User: The target is the transcriptional activator HlyU from unclassified Anderseniella, and the binder is an 83-residue minibinder.
Target sequence: MSGFFSKLFGGGGEKSAPAFETETYKGYVIEPRPKGTSGTYNIAGSIRKDGDPDGPSHDFIRADTFTSTEEAARFSIIKAKQIIDQQGDRLLK
Starting binder, the first reference: SAEIEALKAFFLEEMNKNEKEFISLLKKAKRGGKRIRREVRRIIIRLFLKYAKEHAEGFSRRNILRVAREAAQIPLERFLALQ

Computed backbone of the complex, before any changes:
């Protein structure tokens, strides 16, 4: 049984939202993964190389919050594009 | 708080992604004495502080440290309790 670390923090770490639409940018696939519950959602996501779904990813979270998961997902994509632009070749060593 | 919970969820994903590496450290701590267990706890804290610096920007330093300490301590306690 995988998931020794599942619910490690006493159940407060449950995943919140259904899968969000991904977006491709400069050869990367961005997956929004906003974190939160009940109207406070932090932007977060995963960035991986397009065409390499099993490859390494760059995961991120930021302190910016929104009251809806849809809004948080949109801004997660915006932040991911900034990260891709800033880090370039270093993003997925 | 909401910030703490968001950080906990994010760190949990990292631990699950690297479960084998974290369990290896916990096994070392189980085989070792108090000094080794303290050392392993410090290693895990440092790993999360380093990880957060690049991956979890904008959060308060206090909350990052609190979650990193919990991410090291709670799994170590649970793993040591296993037979």
């Amino acid at each position: 049984m995988s998931g020794f670390f599942s619910k490690l923090f006493g159940g407060g770490g449950e995943k919140s939202a259904p899968a969000f639409e991904t977006e491709t940018y400069k050869g990367y696939v961005i997956e929004p993964r906003p974190k939160g519950t009940s109207g406070t959602y932090n932007i977060a996501g995963s960035i991986r190389k397009d065409g390499d779904p099993d490859g390494p990813s760059h995961d991120f979270i930021r302190a910016d919050t929104f009251t809806s998961t849809e809004e948080a997902a949109r801004f997660s994509i915006i932040k991911a594009k900034q990260i891709i632009d800033q880090q370039g070749d270093r993003l997925l060593k | 708080s909401a910030e703490i919970e968001a950080l906990k969820a994010f760190f949990l994903e990292e631990m699950n992604k690297n479960e084998k590496e974290f369990i290896s450290l916990l096994k070392k701590a189980k085989r070792g004495g108090k000094r080794i267990r303290r050392e392993v706890r410090r290693i895990i804290i440092r790993l999360f502080l380093k990880y957060a610096k690049e991956h979890a920007e904008g959060f308060s330093r206090r909350n990052i440290l609190r979650v990193a300490r919990e991410a090291a301590q709670i799994p170590l306690e649970r793993f040591l309790a296993l037979q």
Structures and binding outcomes here all come from a structure prediction model; no assay has measured any of them. First mutation: Lys8Leu, in the binder's helix 1. Claim: this variant and the reference bind the target about equally. True or false?

Advisor: False; the variant is predicted to bind better, and it becomes the reference. Lys8 packs against the target's Phe9. Leu8 has no steady target contact of its own, but binder Pro75 now packs on Phe9 and Ala6 on the target's Lys35. Binder Glu14 also comes close to Asp59, a like charge that should not help. A plausible reason for the gain is that an uncharged side chain suits the greasy surroundings of Phe9 better than lysine does.

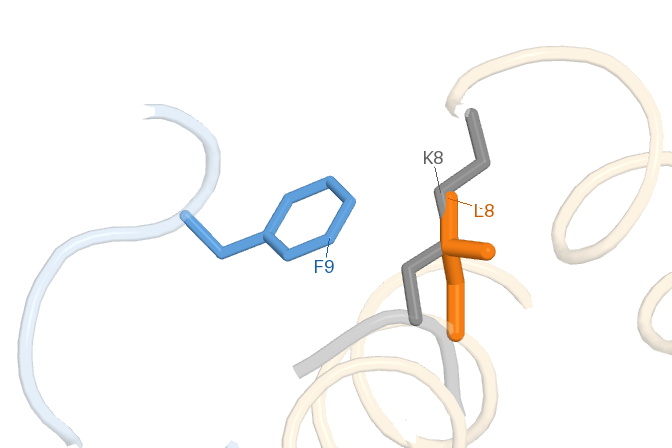
Lys8Leu beside the target's Phe9, with the old side chain in gray, the new one in orange and the target in blue. Throughout, dashed lines are the polar contacts of just the one model drawn; the description keeps to bonds found in a majority of the models.

User: Now Glu3Leu and Phe10Tyr together, both in helix 1. Which direction does the predicted affinity move?

Advisor: Downward, by a large margin, so the reference stays. In the reference, Glu3 has no steady target contact, while Phe10 packs on the target's Asp59, Phe60 and Ile61. The model gives no settled pose for the double variant, so there are no new contacts to read. The pair alone can't say which mutation does the harm.

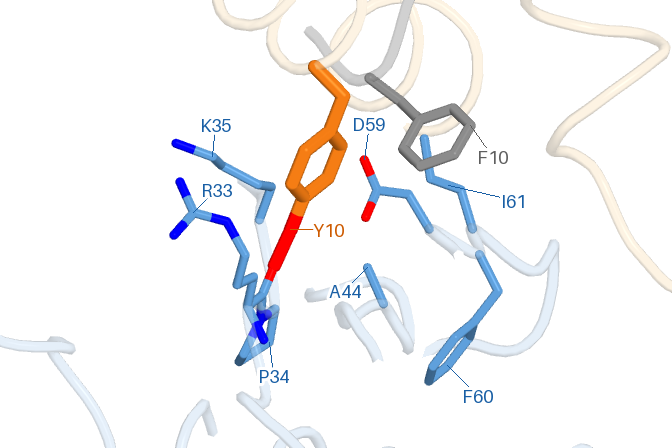
Phe10Tyr near the target's Arg33, Pro34, Lys35, Ala44, Asp59, Phe60 and Ile61.

User: Next is Glu5Tyr in helix 1 with Glu19Arg in helix 2. Does the pair strengthen how the binder holds the target?

Advisor: Yes, it is predicted to strengthen binding, and both mutations enter the reference. Glu5 only grazes the target's Thr37, whereas Tyr5 packs on Gly36 and Thr37. Glu19 gives up more: its packing on Ser2, Gly3 and Phe5 and its hydrogen bonds to the backbone of Gly3 and Phe4 all go, and Arg19 finds no steady contact. The whole pose shifts, however, placing binder Leu8 on Phe4, Ile74 on Phe5 and Arg78 on Phe9. The new packing may outweigh what is lost, but the two mutations can't be credited separately.

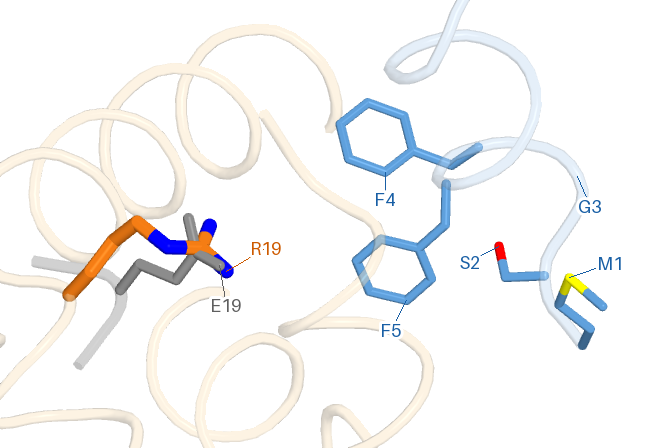
Glu19Arg near the target's Met1, Ser2, Gly3, Phe4 and Phe5.

User: Ala56Trp comes next, in the loop after helix 3. Claim: the variant and the reference bind about equally. True or false?

Advisor: False; the variant is predicted to bind far worse, and the reference is unchanged. Ala56 just brushes the target's Ile61 and Arg62. With Trp56 the model no longer settles on a way to dock the binder. The likely problem is size: tryptophan is far bulkier than alanine, and this spot lies between two residues that do touch the target, Glu57 and His55.

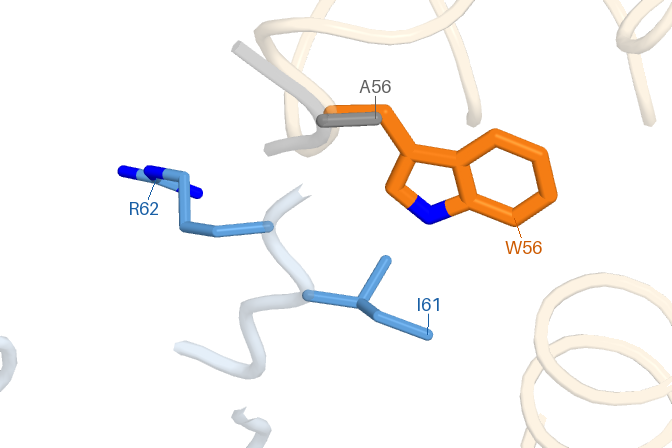
Ala56Trp near the target's Ile61 and Arg62.

User: Take Leu8Tyr in helix 1 with Phe59Thr in the loop beyond helix 3. Which way does the predicted affinity go?

Advisor: Downward, and far, so neither mutation is kept. In the reference, Leu8 packs on the target's Phe4, and Phe59 covers Ile61, Arg62 and Ala63. No reliable pose comes back for the double variant. Threonine is smaller and more polar than phenylalanine, so it probably can't replace that packing, but Leu8Tyr may share the blame.

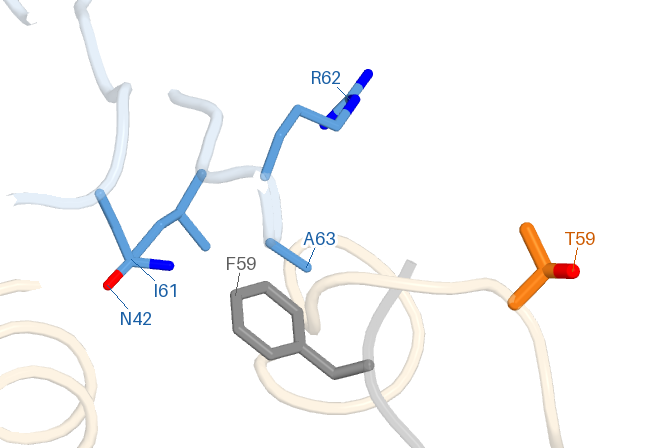
Phe59Thr, laid onto the earlier design's pose, near the target's Asn42, Ile61, Arg62 and Ala63.

User: What about Ala2Thr, at the start of helix 1? Does it strengthen the binder's hold?

Advisor: No, binding is predicted to get weaker, plainly though not drastically, and Ala2 stays. Thr2 still packs on the target's Thr40, as Ala2 does. Elsewhere, binder Glu13 adds packing on Lys35, and Glu57 pairs backbone to backbone with Ile61 and Ala63, while His55 loses its backbone hydrogen bond to Arg62. On balance these contacts don't explain the drop.

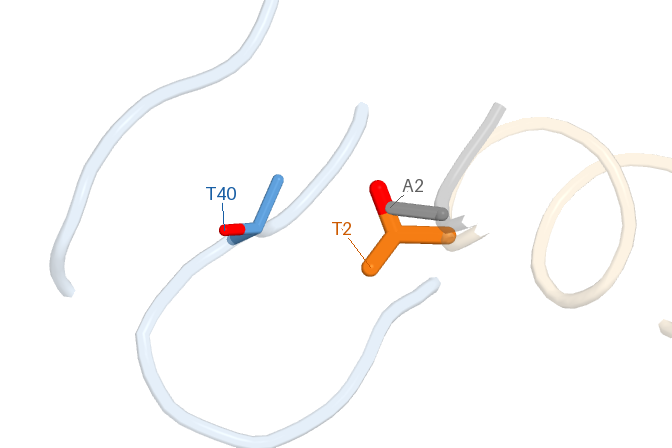
Ala2Thr beside the target's Thr40.

User: Now Phe10Tyr by itself. Claim: it leaves predicted binding about equal to the reference. True or false?

Advisor: False; the variant is predicted to bind far worse, so Phe10 remains. This single mutation is damaging without Glu3Leu, whose own effect is still unknown. Tyr10 keeps its packing on the target's Ile61 but leaves Asp59 and Phe60, packing instead on Lys35 and Ala44 and hydrogen-bonding to the backbone of Arg33 and Lys35. Around it, Lys17 loses its hydrogen bond to Ser57's side chain, and His55 loses its packing on His58 and its backbone hydrogen bond to Arg62. Tyrosine's polar hydroxyl seems to draw the ring toward new partners, at the expense of the old arrangement.

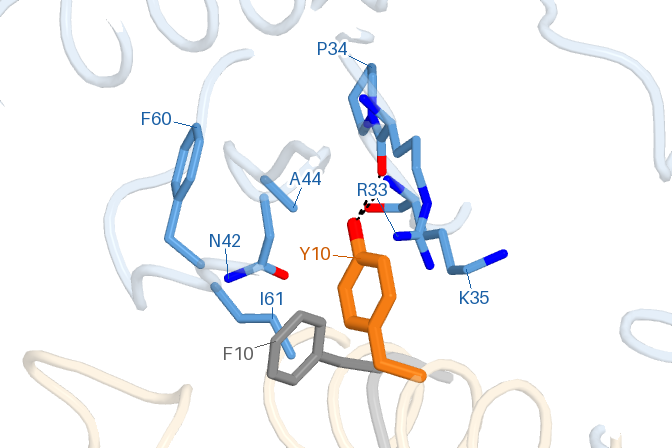
Phe10Tyr near the target's Arg33, Pro34, Lys35, Asn42, Ala44, Phe60 and Ile61.

User: Lys17Thr in helix 1 and Leu82Ile near the binder's end are tried together. Which direction does the predicted affinity move?

Advisor: Downward, by a large margin; the reference stands. Lys17 makes a salt bridge with the target's Asp59 and hydrogen bonds to both the backbone and the side chain of Ser57. Thr17 reaches none of these steadily. Ile82 still packs on Phe9, just as Leu82 does. Losing the positive charge opposite Asp59 is the likelier cause, though the pair doesn't prove it.

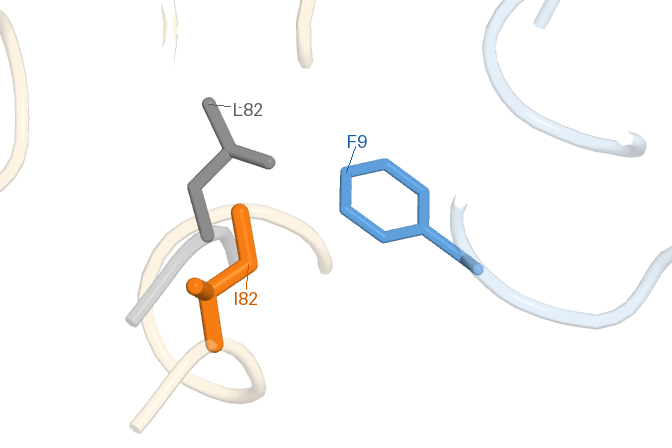
Leu82Ile beside the target's Phe9.

User: Does Glu54Tyr, in helix 3, strengthen the predicted hold on the target?

Advisor: No, binding is expected to stay roughly where it is, and the reference is kept. Glu54 grazes the target's His58, and Tyr54 grazes His58 and Arg62. Neither side chain makes a firm contact, which fits the lack of change.

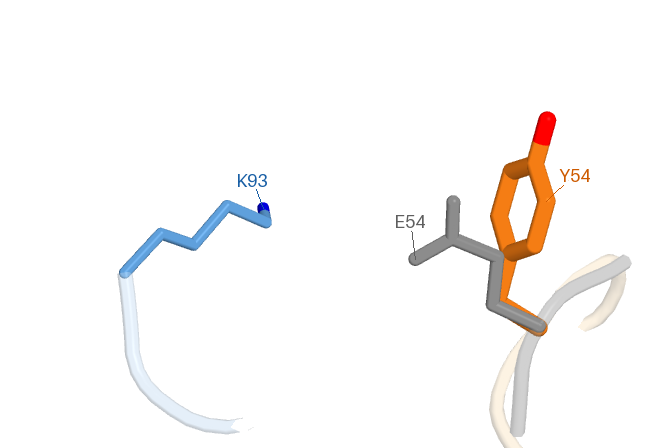
Glu54Tyr, drawn with the target's Lys93.

User: Then Leu12Thr in helix 1 with Ala56Leu in the loop. Claim: the double variant and the reference bind about equally. True or false?

Advisor: False; it is predicted to bind far worse, and neither mutation is adopted. Leu12 packs on the target's Phe5 and Leu8, while Ala56 only skims Ile61 and Arg62. The variant has no dependable pose. Threonine offers less greasy surface to Phe5 and Leu8, and leucine is bulkier than alanine at position 56, so either change could contribute.

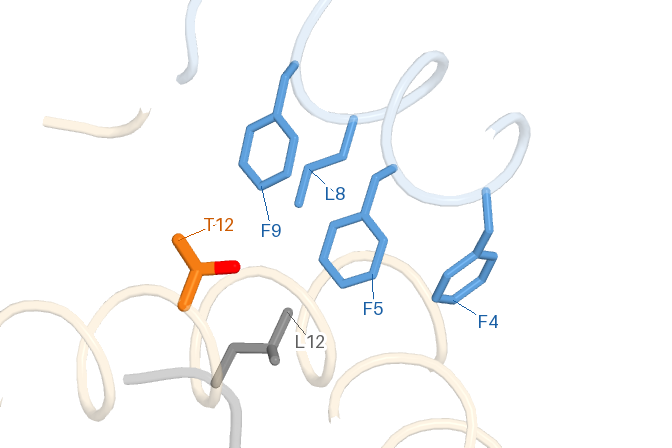
Leu12Thr near the target's Phe4, Phe5, Leu8 and Phe9.

User: Back at position 54, try Glu54Leu. Which way does the predicted affinity go?

Advisor: Downward, and strongly, so Glu54 stays. Leu54 grazes the target's His58 much as Glu54 does, and binder Leu12 even gains packing on Phe9. Nothing in these contacts accounts for so large a fall.

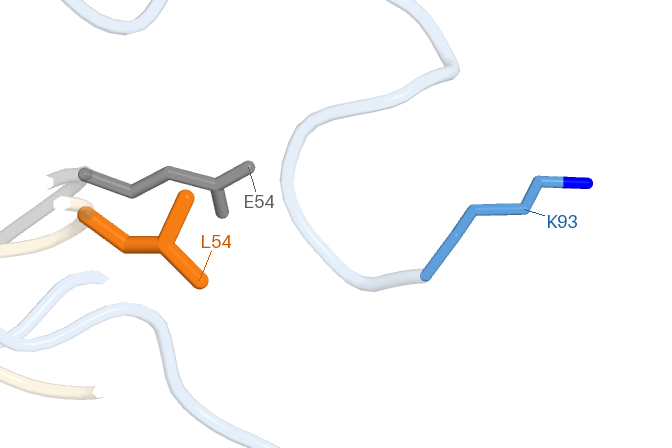
Glu54Leu, drawn with the target's Lys93.

User: And Lys17Tyr, alone this time? Does it strengthen the hold?

Advisor: No, binding is predicted to get much weaker, and the reference keeps Lys17. That lysine holds the target's Asp59 by a salt bridge and Ser57 by hydrogen bonds. No trustworthy pose emerges with Tyr17. Tyrosine has no positive charge to offer Asp59, which is a reasonable explanation and also fits the poor result of the pair containing Lys17Thr.

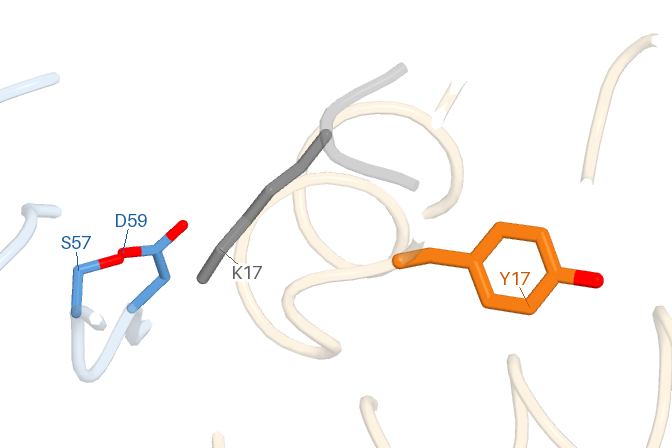
Lys17Tyr, laid onto the earlier design's pose, near the target's Ser57 and Asp59.

User: Next, Tyr5Leu in helix 1 and Gln83Asp at the binder's last residue. Claim: predicted binding is about equal to the reference. True or false?

Advisor: True, about equally, and the reference is left as it is. Tyr5 packs on the target's Gly36 and Thr37, while Leu5 packs on Phe4 instead. Position 83 has no steady target contact with either residue. One greasy contact seems to stand in for another at position 5.

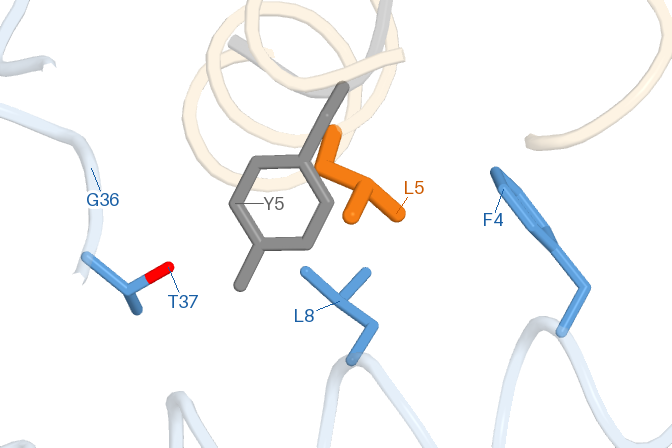
Tyr5Leu near the target's Phe4, Leu8, Gly36 and Thr37.

User: Now Ala6Trp in helix 1 with Gln83Arg. Which direction does the predicted affinity move?

Advisor: Downward, by a large margin; both mutations are dropped. Ala6 packs on the target's Lys35 and Asn42, but Trp6 keeps only Lys35. Its neighbors shift too: Ala2 leaves Thr40, and Tyr5 leaves Gly36 and Thr37 for Met1, while Glu3 moves onto Asn42 and Leu7 onto Ile61. Arg83 touches nothing steadily. Tryptophan's bulk probably displaces this end of the helix, although the two mutations aren't tested apart.

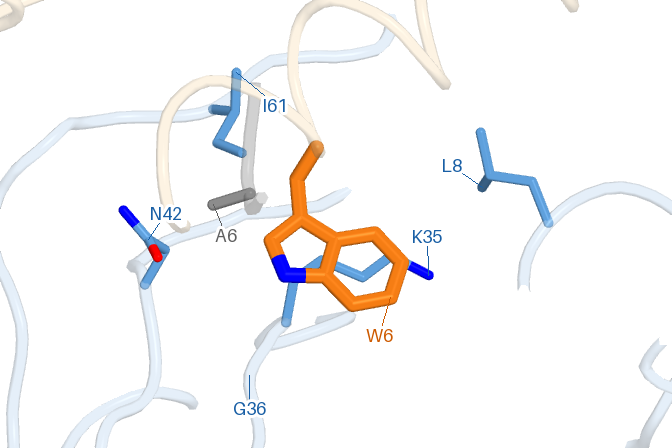
Ala6Trp near the target's Leu8, Lys35, Gly36, Asn42 and Ile61.

User: Does Glu57Tyr, in the loop after helix 3, strengthen the predicted hold?

Advisor: No, binding is predicted to become far weaker, so Glu57 remains. It packs on the target's Arg62 and forms a salt bridge with it. With Tyr57 the model can't place the binder with confidence. Tyrosine lacks the negative charge that pairs with Arg62, which likely matters here.

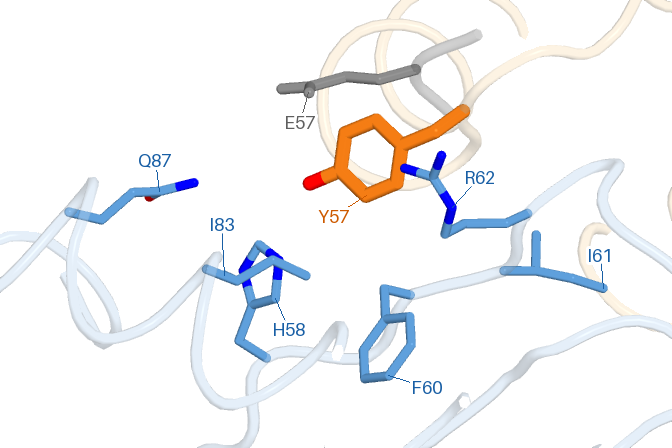
Glu57Tyr near the target's His58, Phe60, Ile61, Arg62, Ile83 and Gln87.

User: Phe10Ile, in helix 1. Claim: the variant and the reference bind about equally. True or false?

Advisor: False; the variant is predicted to bind far worse, and the reference holds. Phe10 packs on the target's Asp59, Phe60 and Ile61, and Ile10 yields no clear pose. Isoleucine is greasy but smaller and not aromatic. Since tyrosine also fails here, the site appears to want a ring without a polar group.

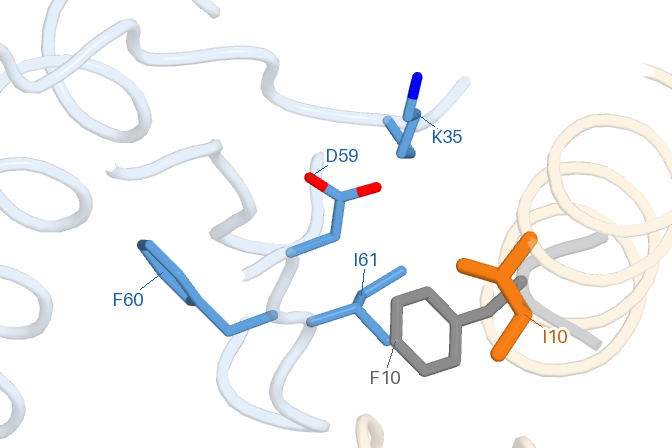
Phe10Ile near the target's Lys35, Asp59, Phe60 and Ile61.

User: So which design is the overall best, and what does this target want from a binder?

Advisor: The best is the reference carrying Lys8Leu, Glu5Tyr and Glu19Arg, predicted to bind far better than the starting design.
Final binder: SAEIYALLAFFLEEMNKNRKEFISLLKKAKRGGKRIRREVRRIIIRLFLKYAKEHAEGFSRRNILRVAREAAQIPLERFLALQ

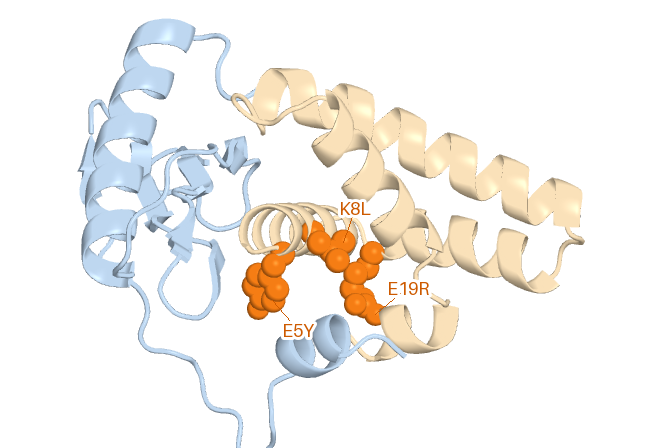
The whole final complex, with the target in pale blue, the binder in pale orange and the side chains that differ from the start as orange spheres.

The predictions favor a helix 1 that is greasy where it meets the target's phenylalanines and charged where it meets Asp59. Position 10 wants phenylalanine, since both tyrosine and isoleucine fail there. Position 17 wants lysine for Asp59 and Ser57. Leucine at 8 is favored over lysine, and leucine at 12 packs on Phe5 and Leu8. Position 5 accepts tyrosine or leucine, judging by a pair that also changes residue 83. Alanine suits position 2, and probably position 6, where tryptophan fails alongside another mutation.

In the loop after helix 3, the predictions favor glutamate at 57 to pair with Arg62, and a small residue at 56. Phenylalanine at 59 covers Ile61, Arg62 and Ala63, though its replacement is tested only in a pair, as is that of Leu12. Position 54 takes glutamate or tyrosine but not leucine, for reasons the contacts don't show. Arginine at 19 is supported only together with Tyr5.

What to avoid, then, is bulk at position 56, loss of the charges at 17 and 57, and any swap of Phe10 for a side chain that merely resembles it.